Nanobody recognition of a cupin-fold protein

The surface covered by this nanobody is a β-strand and the loops around it on a mannose-6-phosphate isomerase-like protein of the cupin superfamily, from Pseudomonadota. Every structure and binding outcome described here comes from computation, not from experiment.

Target sequence: MNNLADLPSDAAKLRFSMRNLPLLEGGATMDLLGLAPALWAHSKVYSTGGENALHSHDIEDHVFLILQGEATFHFGDGSTTDVRAFEGVTVPRGTRYRFHANEAGGNLVMFRVGAALVKDSSDLDPKFAIPREALQSRSDSQGQYAAGDAKKNGVASQPTVFKPGAFFAAD

Starting nanobody: QVQLVESGGGLVQPGRSLRLSCAASGYPVSRVSMAWYRQAPGKQRELVASISTIDLTIYADSVKGRFTISRDNGKNTVYLQMNSLKPEDTAVYYCNVLFINYWGQGTQVTVSS

A model of the two together, with the target as the first chain:
């Protein structure tokens, strides 16, 4: 299946779970939980460090809900907000933002929804598992911060390493 | 310790098939998105196929219709069935969690007459 026209209607495919989500010694993961014509949900887990440079999405709105740990969100106007478990952020389309996992919080576990109006025939990106039209609407704006910030925010990523036996919401 | 072991590569003639395996330990393959990547000599690594935690499968255009990603949760293993192989499929193939930035040895697939 490679586009929204092929979405399953099987009830077993409509259910998702974040129970037993593997936790990390290093890096980050992003996993698809649900996909519908106008919205998609992912889990995101971070072990340490920032996520990215400031960016925005021209046609996509996002909601982030923190389930474990703490994140700092930075916005294009220079404002910031810290969010921890059961707190969240709504990021309307066009809003410039970035976030990073706070080092003192352990693994950051988030539930994230993206939403956009796209054509049903829009191909799905194999990496992000969202419509390419929505993904291609991303606008980077790395010039907001000094060169050191841009380097810190996306020049290098640490390898993803699972912590053996460590799971979010373990059974 | 070792979390993923790729196997099943080899030398095959064009038009033939291979099945690659990726055995995972330390976490269940059903709880994360898994992917196969490949890198040909002198080329950038590319994502070939992915399978989500809800069993949604997505393929690169170059392999769609020829390759199939699957998993067997009982064996904690992810597979890549490669049919109708072409010389352009010659590469080192890597299995990993989606968005991984660290790479092991992989398994070599060579398609030549």
């Amino acid at each position: 299946m490679n586009n929204l026209a092929d979405l399953p209607s099987d009830a077993a495919k409509l259910r998702f779970s974040m129970r037993n989500l593997p936790l990390l010694e290093g890096g980050a993961t992003m996993d698809l939980l649900g996909l519908a014509p106008a919205l998609w949900a992912h889990s995101k887990v971070y072990s340490t460090g920032g996520e990215n440079a400031l960016h925005s999405h021209d046609i996509e709105d996002h909601v982030f809900l923190i389930l474990q740990g703490e994140a700092t969100f930075h916005f294009g106007d220079g404002s910031t907000t810290d969010v921890r478990a059961f707190e969240g952020v709504t990021v309307p389309r066009g809003t410039r933002y970035r976030f990073h996992a706070n080092e003192a919080g352990g693994n950051l576990v988030m539930f994230r929804v993206g939403a956009a109006l796209v054509k049903d025939s829009s191909d799905l990106d194999p990496k992000f598992a969202i419509p390419r039209e929505a993904l291609q609407s991303r606008s980077d704006s790395q010039g907001q911060y000094a060169a050191g910030d841009a380097k810190k925010n996306g020049v290098a990523s640490q390898p993803t390493v699972f912590k053996p036996g460590a799971f979010f919401a373990a059974d | 310790q070792v979390q993923l072991v790729e196997s099943g590569g080899g030398l095959v003639q064009p038009g033939r098939s291979l099945r690659l395996s990726c055995a995972a330990s330390g976490y269940p393959v059903s709880r994360v998105s898994m992917a196969w990547y490949r890198q040909a000599p002198g080329k950038q690594r590319e994502l070939v196929a992915s399978i989500s935690t809800i069993d949604l499968t997505i393929y690169a255009d170059s392999v769609k219709g020829r390759f199939t990603i699957s998993r067997d949760n009982g064996k904690n293993t992810v597979y890549l069935q490669m049919n109708s192989l072409k010389p352009e499929d010659t590469a080192v193939y890597y299995c990993n969690v989606l968005f991984i930035n660290y790479w092991g040895q992989g398994t070599q697939v060579t398609v030549s007459s």

Residues are numbered sequentially along each chain, with no antibody numbering scheme, and all mutations are in the binder. The target's strand runs from Ala28 to Leu35, with loop residues Pro22, Phe162 and Phe167 toward one side of the site and the Leu124 to Ala129 loop toward the other.

1. After p.Val32Tyr in CDR1 and p.Tyr59Leu in CDR2, the binder is predicted to hold the target about as tightly as the starting design does. Tyr32 meets the same target residues as valine did, Pro22 and Phe162, so the ring finds no new partner. Leu59 loses the backbone hydrogen bond to target Asn2 and only grazes target Pro126. Neither mutation is kept.

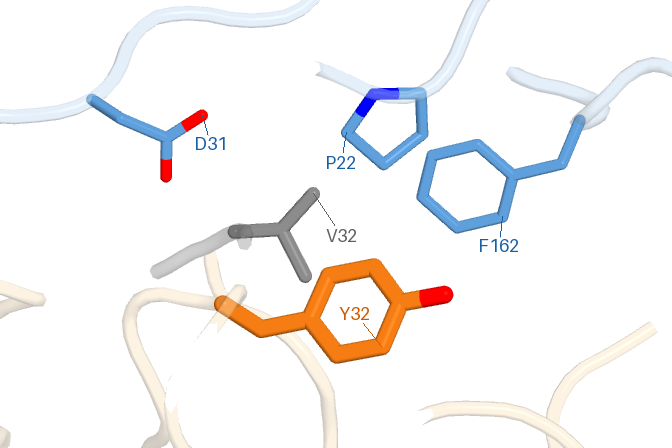
The p.Val32Tyr site with target Pro22, Asp31 and Phe162; in close-ups the old side chain is gray, the new one orange and the target's residues blue. In every panel, a dashed line is a polar contact in that particular model; only those that persist from model to model count as bonds in the text.

2. The variant with p.Val32Ala and the CDR2 mutation p.Leu56Ile performs, in the model, on par with the starting design. Alanine withdraws from target Pro22 and Phe162, while Ile56 keeps target Leu32 and Leu35 but leaves Met1. Binder Ile100 now reaches target Phe162 as binder Val97 loses it. The valine's contacts at position 32 appear dispensable, and the starting design stays.

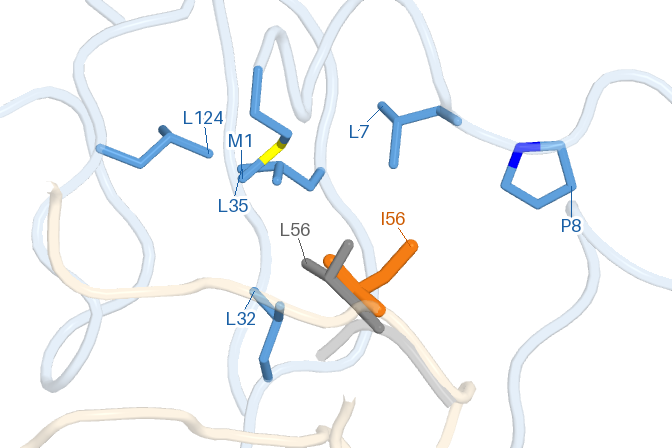
The p.Leu56Ile site with target Met1, Leu7, Pro8, Leu32, Leu35 and Leu124.

3. The binder with p.Leu56Phe alone is expected to match the starting design. The ring retains target Leu32 and Leu35 and trades Met1 for Pro8 and Leu124. This leucine-rich patch seems to accept a larger hydrophobic group without rewarding it, and the mutation is dropped.

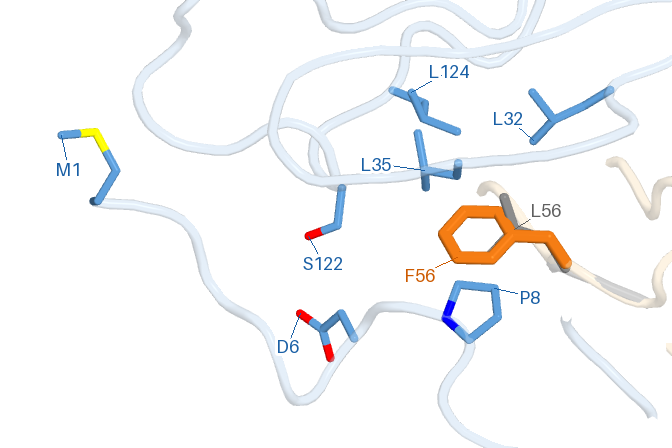
The p.Leu56Phe site with target Met1, Pro8, Leu32, Leu35 and Leu124.

4. The variant combining p.Gly26Asn and p.Ser33Tyr in CDR1 with p.Ile58Leu in CDR2 is predicted to show far weaker binding than the starting design, and is discarded. It cannot be placed reliably on the target, so only the old contacts offer clues. Gly26 has no steady partner, Ser33 hydrogen-bonds to target Asp31, and Ile58 rests against target Leu124, Pro126 and Ala129. Tyrosine may be too large for the serine's place, but the three effects cannot be separated.

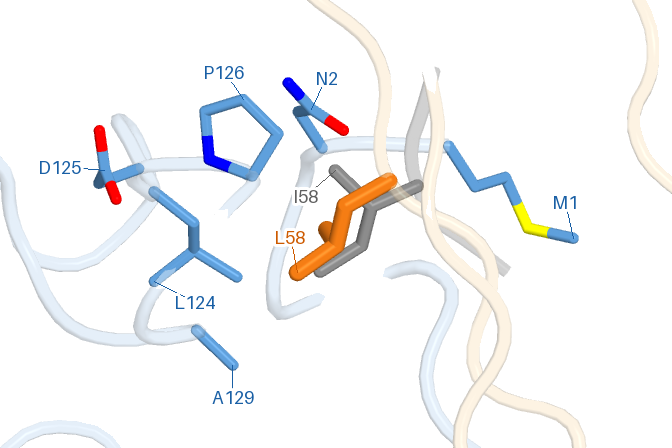
The p.Ile58Leu site with target Leu124, Asp125, Pro126 and Ala129.

5. Under p.Ser52Ala in CDR2 and p.Phe99Asp in CDR3, computed binding is essentially unaffected. Alanine touches target Leu32 just as serine did. Asp99 gives up the ring's contacts with target Met30 and Phe128 but forms a salt bridge with target Lys127. The charge pair may offset the lost hydrophobic contact. The starting design remains in place.

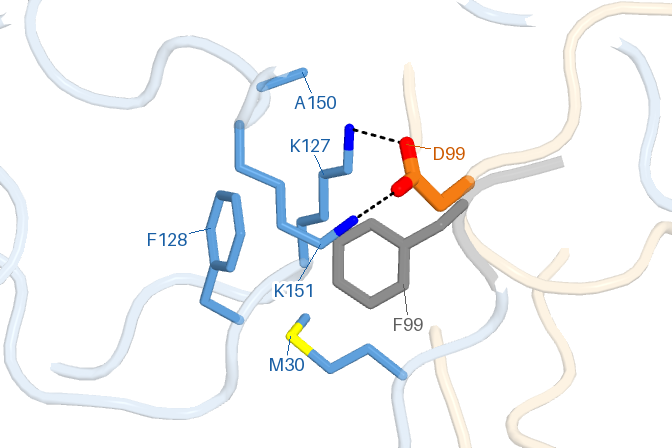
The p.Phe99Asp site with target Met30, Lys127 and Phe128.

6. After p.Arg31Phe in CDR1, the binder is predicted to grip the target more tightly than the starting design does. Arginine touched only target Pro22, whereas phenylalanine also reaches target Asn20 and Phe167. A flat, nonpolar ring plausibly suits these proline and aromatic surfaces better than a flexible, charged chain that made no salt bridge. This becomes the best design so far.

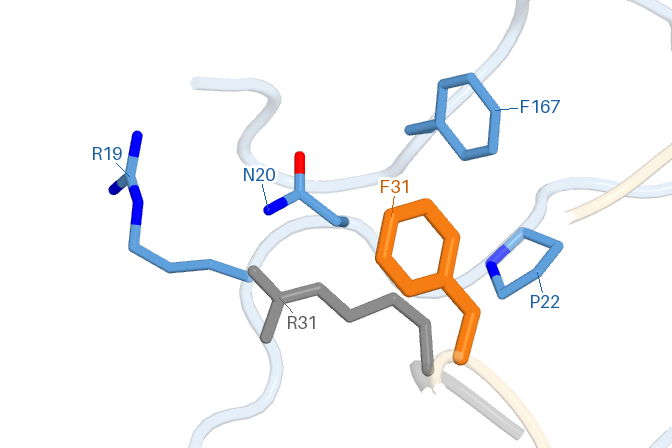
The p.Arg31Phe site with target Arg19, Asn20, Pro22 and Phe167.

7. The p.Leu98Phe variant, altered in CDR3, performs worse in the model than the best design so far. Leucine only brushed target Lys127, while the ring meets target Ala129. Elsewhere, binder Ser50 loses its hydrogen bond to the backbone of target Pro126, binder Leu47 leaves target Lys127, and CDR2 rearranges its hydrogen bonds along the strand. The added bulk appears to unsettle its neighbors, and leucine is retained.

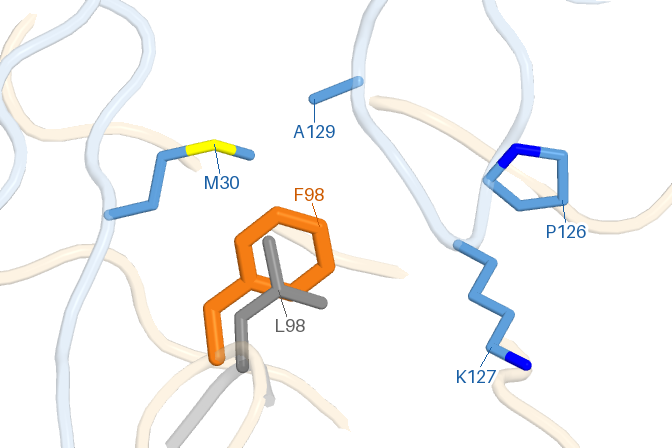
The p.Leu98Phe site with target Met30, Pro126, Lys127 and Ala129.

8. The binder with p.Ser33Gln and the CDR2 mutation p.Ser50Phe is predicted to fall far short of the best design so far. Gln33 bonds to the target backbone at Met30 and Leu32, but the serine's hydrogen bonds to Asp31 are gone. Phe50 lies against target Pro126 and Ala129, with no hydroxyl to bond to the Pro126 backbone, and binder Ile58 loses target Ala129. Either enlargement could disturb a close polar fit, and neither is kept.

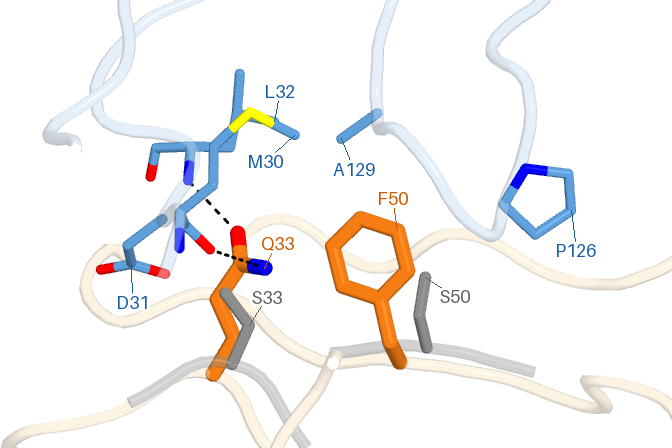
The p.Ser33Gln and p.Ser50Phe sites with target Met30, Asp31, Leu32, Pro126 and Ala129.

9. The variant with p.Ser52Glu and p.Leu98Trp is expected to show much weaker binding than the best design so far, and is set aside. The model yields no trustworthy arrangement of the complex. Glutamate would bring a charge beside target Leu32, where serine and alanine both fit, and tryptophan is bulkier still than the phenylalanine of design 7. Either could be responsible.

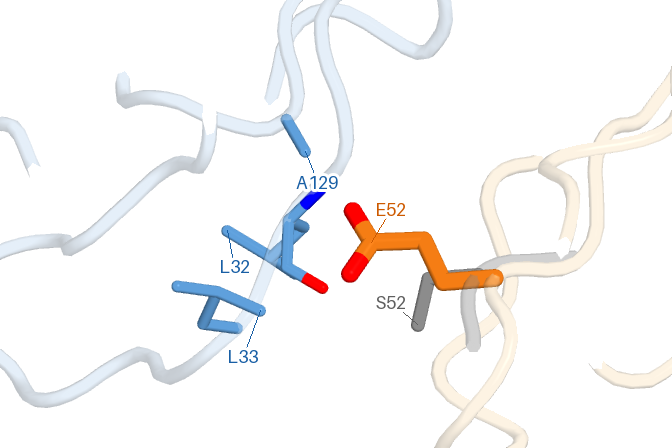
The p.Ser52Glu site, overlaid on the earlier design's pose, with target Leu32, Leu33 and Ala129.

10. Under p.Tyr27Phe in CDR1, p.Ser33Arg and p.Ile58Tyr, predicted binding is far worse than for the best design so far, which stays. The binder's position is again uncertain. Tyr27 had rested against target Phe162, and Ile58 against the target loop around Pro126. Arginine could in principle pair with target Asp31, yet designs 4, 8 and 10 all enlarge Ser33 and all fare badly. Limited room is a reasonable inference, although each carries other mutations.

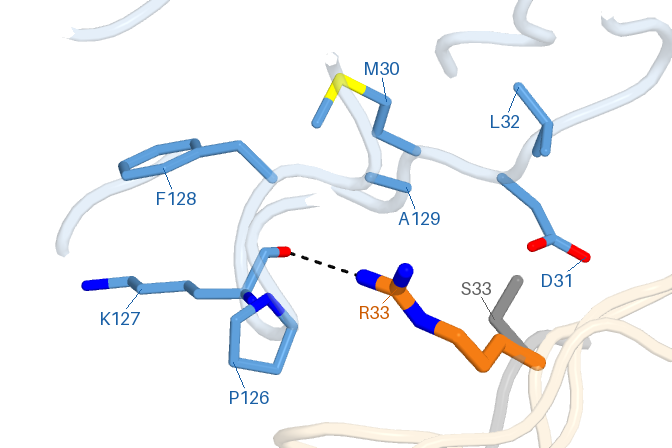
The p.Ser33Arg site with target Met30, Asp31, Leu32 and Pro126 to Ala129.

11. After p.Thr53Ile in CDR2 and p.Val97Leu in CDR3, the modelled binder holds on about as tightly as the best design so far. Isoleucine exchanges threonine's hydrogen bond to the backbone of target Leu32 for simple contact with target Asp31. Leu97 meets target Phe162 as valine did. The lost bond seems inessential, but the pair is not adopted.

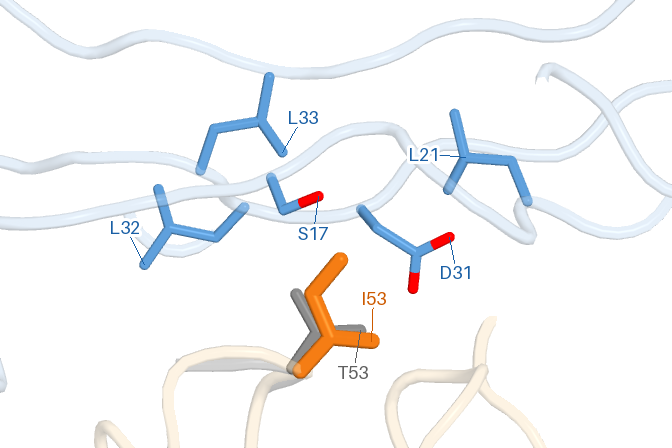
The p.Thr53Ile site with target Leu21, Asp31, Leu32 and Leu33.

12. The variant with p.Tyr27Asp, p.Leu56Phe and p.Tyr59Phe is computed to perform worse than the best design so far, and is not kept. Asp27 loses target Phe162 and only skims target Gly165 and Phe167. Phe56 adds target Leu7 and Leu124, and Phe59 preserves the backbone hydrogen bond to target Asn2. Since p.Leu56Phe was neutral in design 3, suspicion falls mainly on the carboxylate replacing a ring beside the target's phenylalanines.

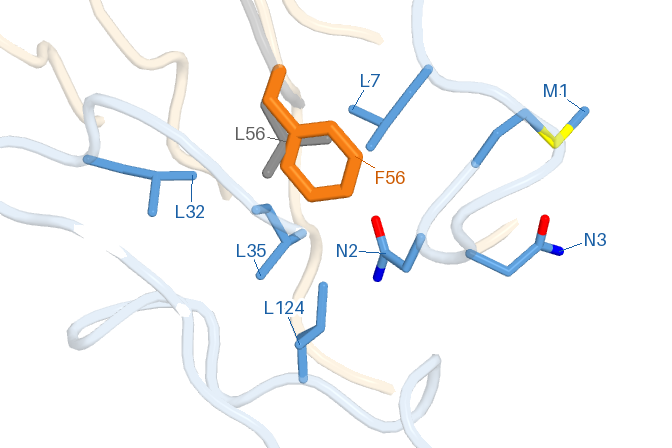
The p.Leu56Phe site with target Leu7, Leu32, Leu35 and Leu124.

13. The binder with p.Val32Gln and p.Met34Asn in CDR1 and p.Ile100Leu in CDR3 is predicted to outbind the best design so far, and replaces it. Valine touched target Pro22, whereas glutamine hydrogen-bonds to target Asp31 and the Met30 backbone, bonds that neither tyrosine nor alanine made. Leu100 extends its contact from target Thr160 to Thr29, Val161 and Phe162, and binder Asn101 and Tyr102 bond to the target backbone at Thr160 and Phe162. Position 34 has no steady contact before or after. The gain may come from CDR1, CDR3 or both.

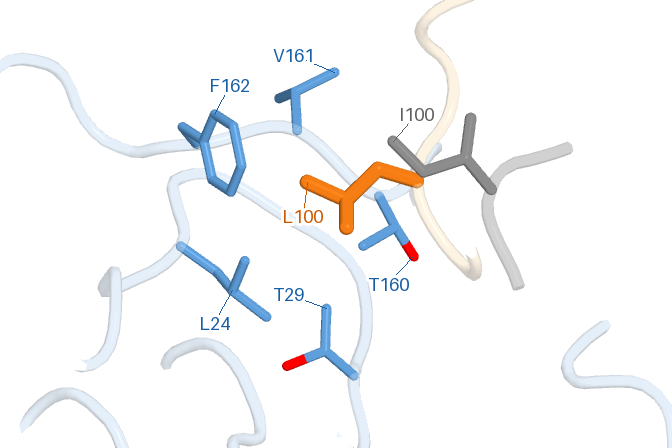
The p.Ile100Leu site with target Leu24, Thr29, Thr160, Val161 and Phe162.

14. The variant with p.Leu56Ile and the CDR3 mutation p.Tyr102Phe is expected to show stronger binding than the best design so far, and both mutations are carried forward. Position 56 shifts from target Leu32 to Leu35. Phe102 stays against target Phe162 but loses the hydrogen bond to its backbone and the contact with Val161. These changes do not explain the gain. A small resettling may contribute: binder Gln32 switches its hydrogen bond from target Asp31 to Thr29, the backbone of binder Phe99 also bonds to Thr29, and binder Tyr27 reaches target Phe167.

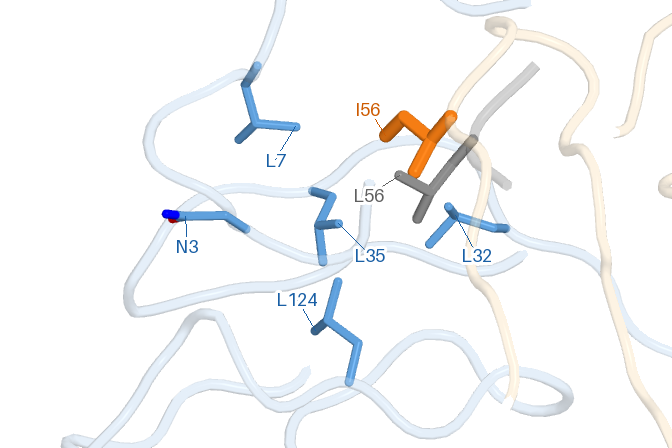
The p.Leu56Ile site with target Leu7, Leu32, Leu35 and Leu124.

15. Under p.Tyr27Lys and p.Tyr59Trp, predicted binding is far worse than for the best design so far, and both are rejected. Lysine still touches target Phe162 and Phe167 and adds Pro22, but brings a charge to a nonpolar patch. Trp59 leaves target Met1 and makes only glancing contact with Pro126 and Arg132. Binder Gln32 also loses its hydrogen bonds to target Thr29 and Met30, suggesting that one or both mutations disturb CDR1's fit along the strand.

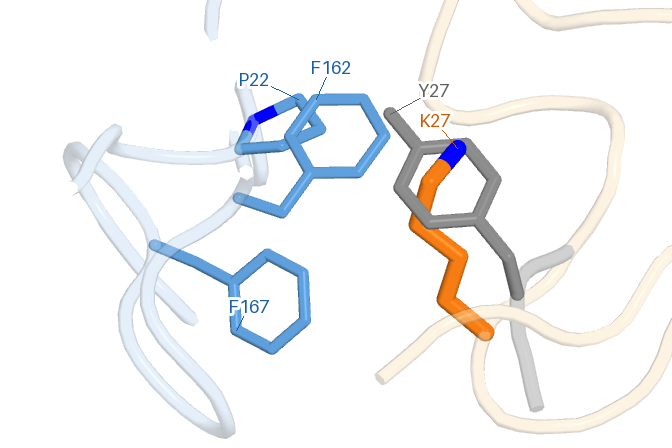
The p.Tyr27Lys site with target Pro22, Phe162 and Phe167.

The best design overall is design 14, which carries p.Arg31Phe, p.Val32Gln, p.Met34Asn, p.Leu56Ile, p.Ile100Leu and p.Tyr102Phe. It is predicted to bind far better than the starting nanobody, with a confidently modelled interface.

Final nanobody: QVQLVESGGGLVQPGRSLRLSCAASGYPVSFQSNAWYRQAPGKQRELVASISTIDITIYADSVKGRFTISRDNGKNTVYLQMNSLKPEDTAVYYCNVLFLNFWGQGTQVTVSS

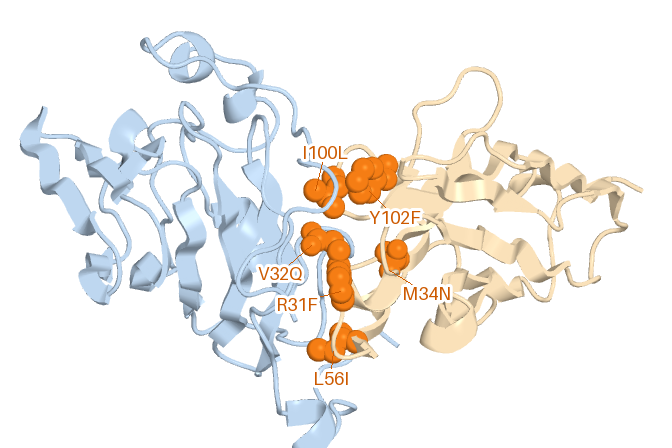
The whole final complex, with the target pale blue, the binder pale orange and side chains that differ from the start shown as orange spheres.

The predictions favor a polar center with hydrophobic flanks. At the center, binder Gln32 and Ser33 and the backbone of Phe99 hydrogen-bond to the target strand from Thr29 to Asp31, while binder Ser50 bonds to the backbone of target Pro126. On one flank, binder rings at 27, 31 and 102 cover target Phe162 and Phe167, with binder Leu100 against target Pro22 and Thr29. Of the retained mutations, only Phe31 shows its benefit in isolation. On the other flank, aliphatic binder residues at 47, 56, 58 and 98 meet target Leu35 and the Leu124 to Ala129 loop. Binder positions 53, 56, 97 and 99 appear to allow some variation.

The predictions disfavor an aromatic ring at binder position 98. With less certainty, because these mutations come in combinations, they also argue against enlarging Ser33 or Ser50, placing a charge at 27 or 52, and replacing Ile58.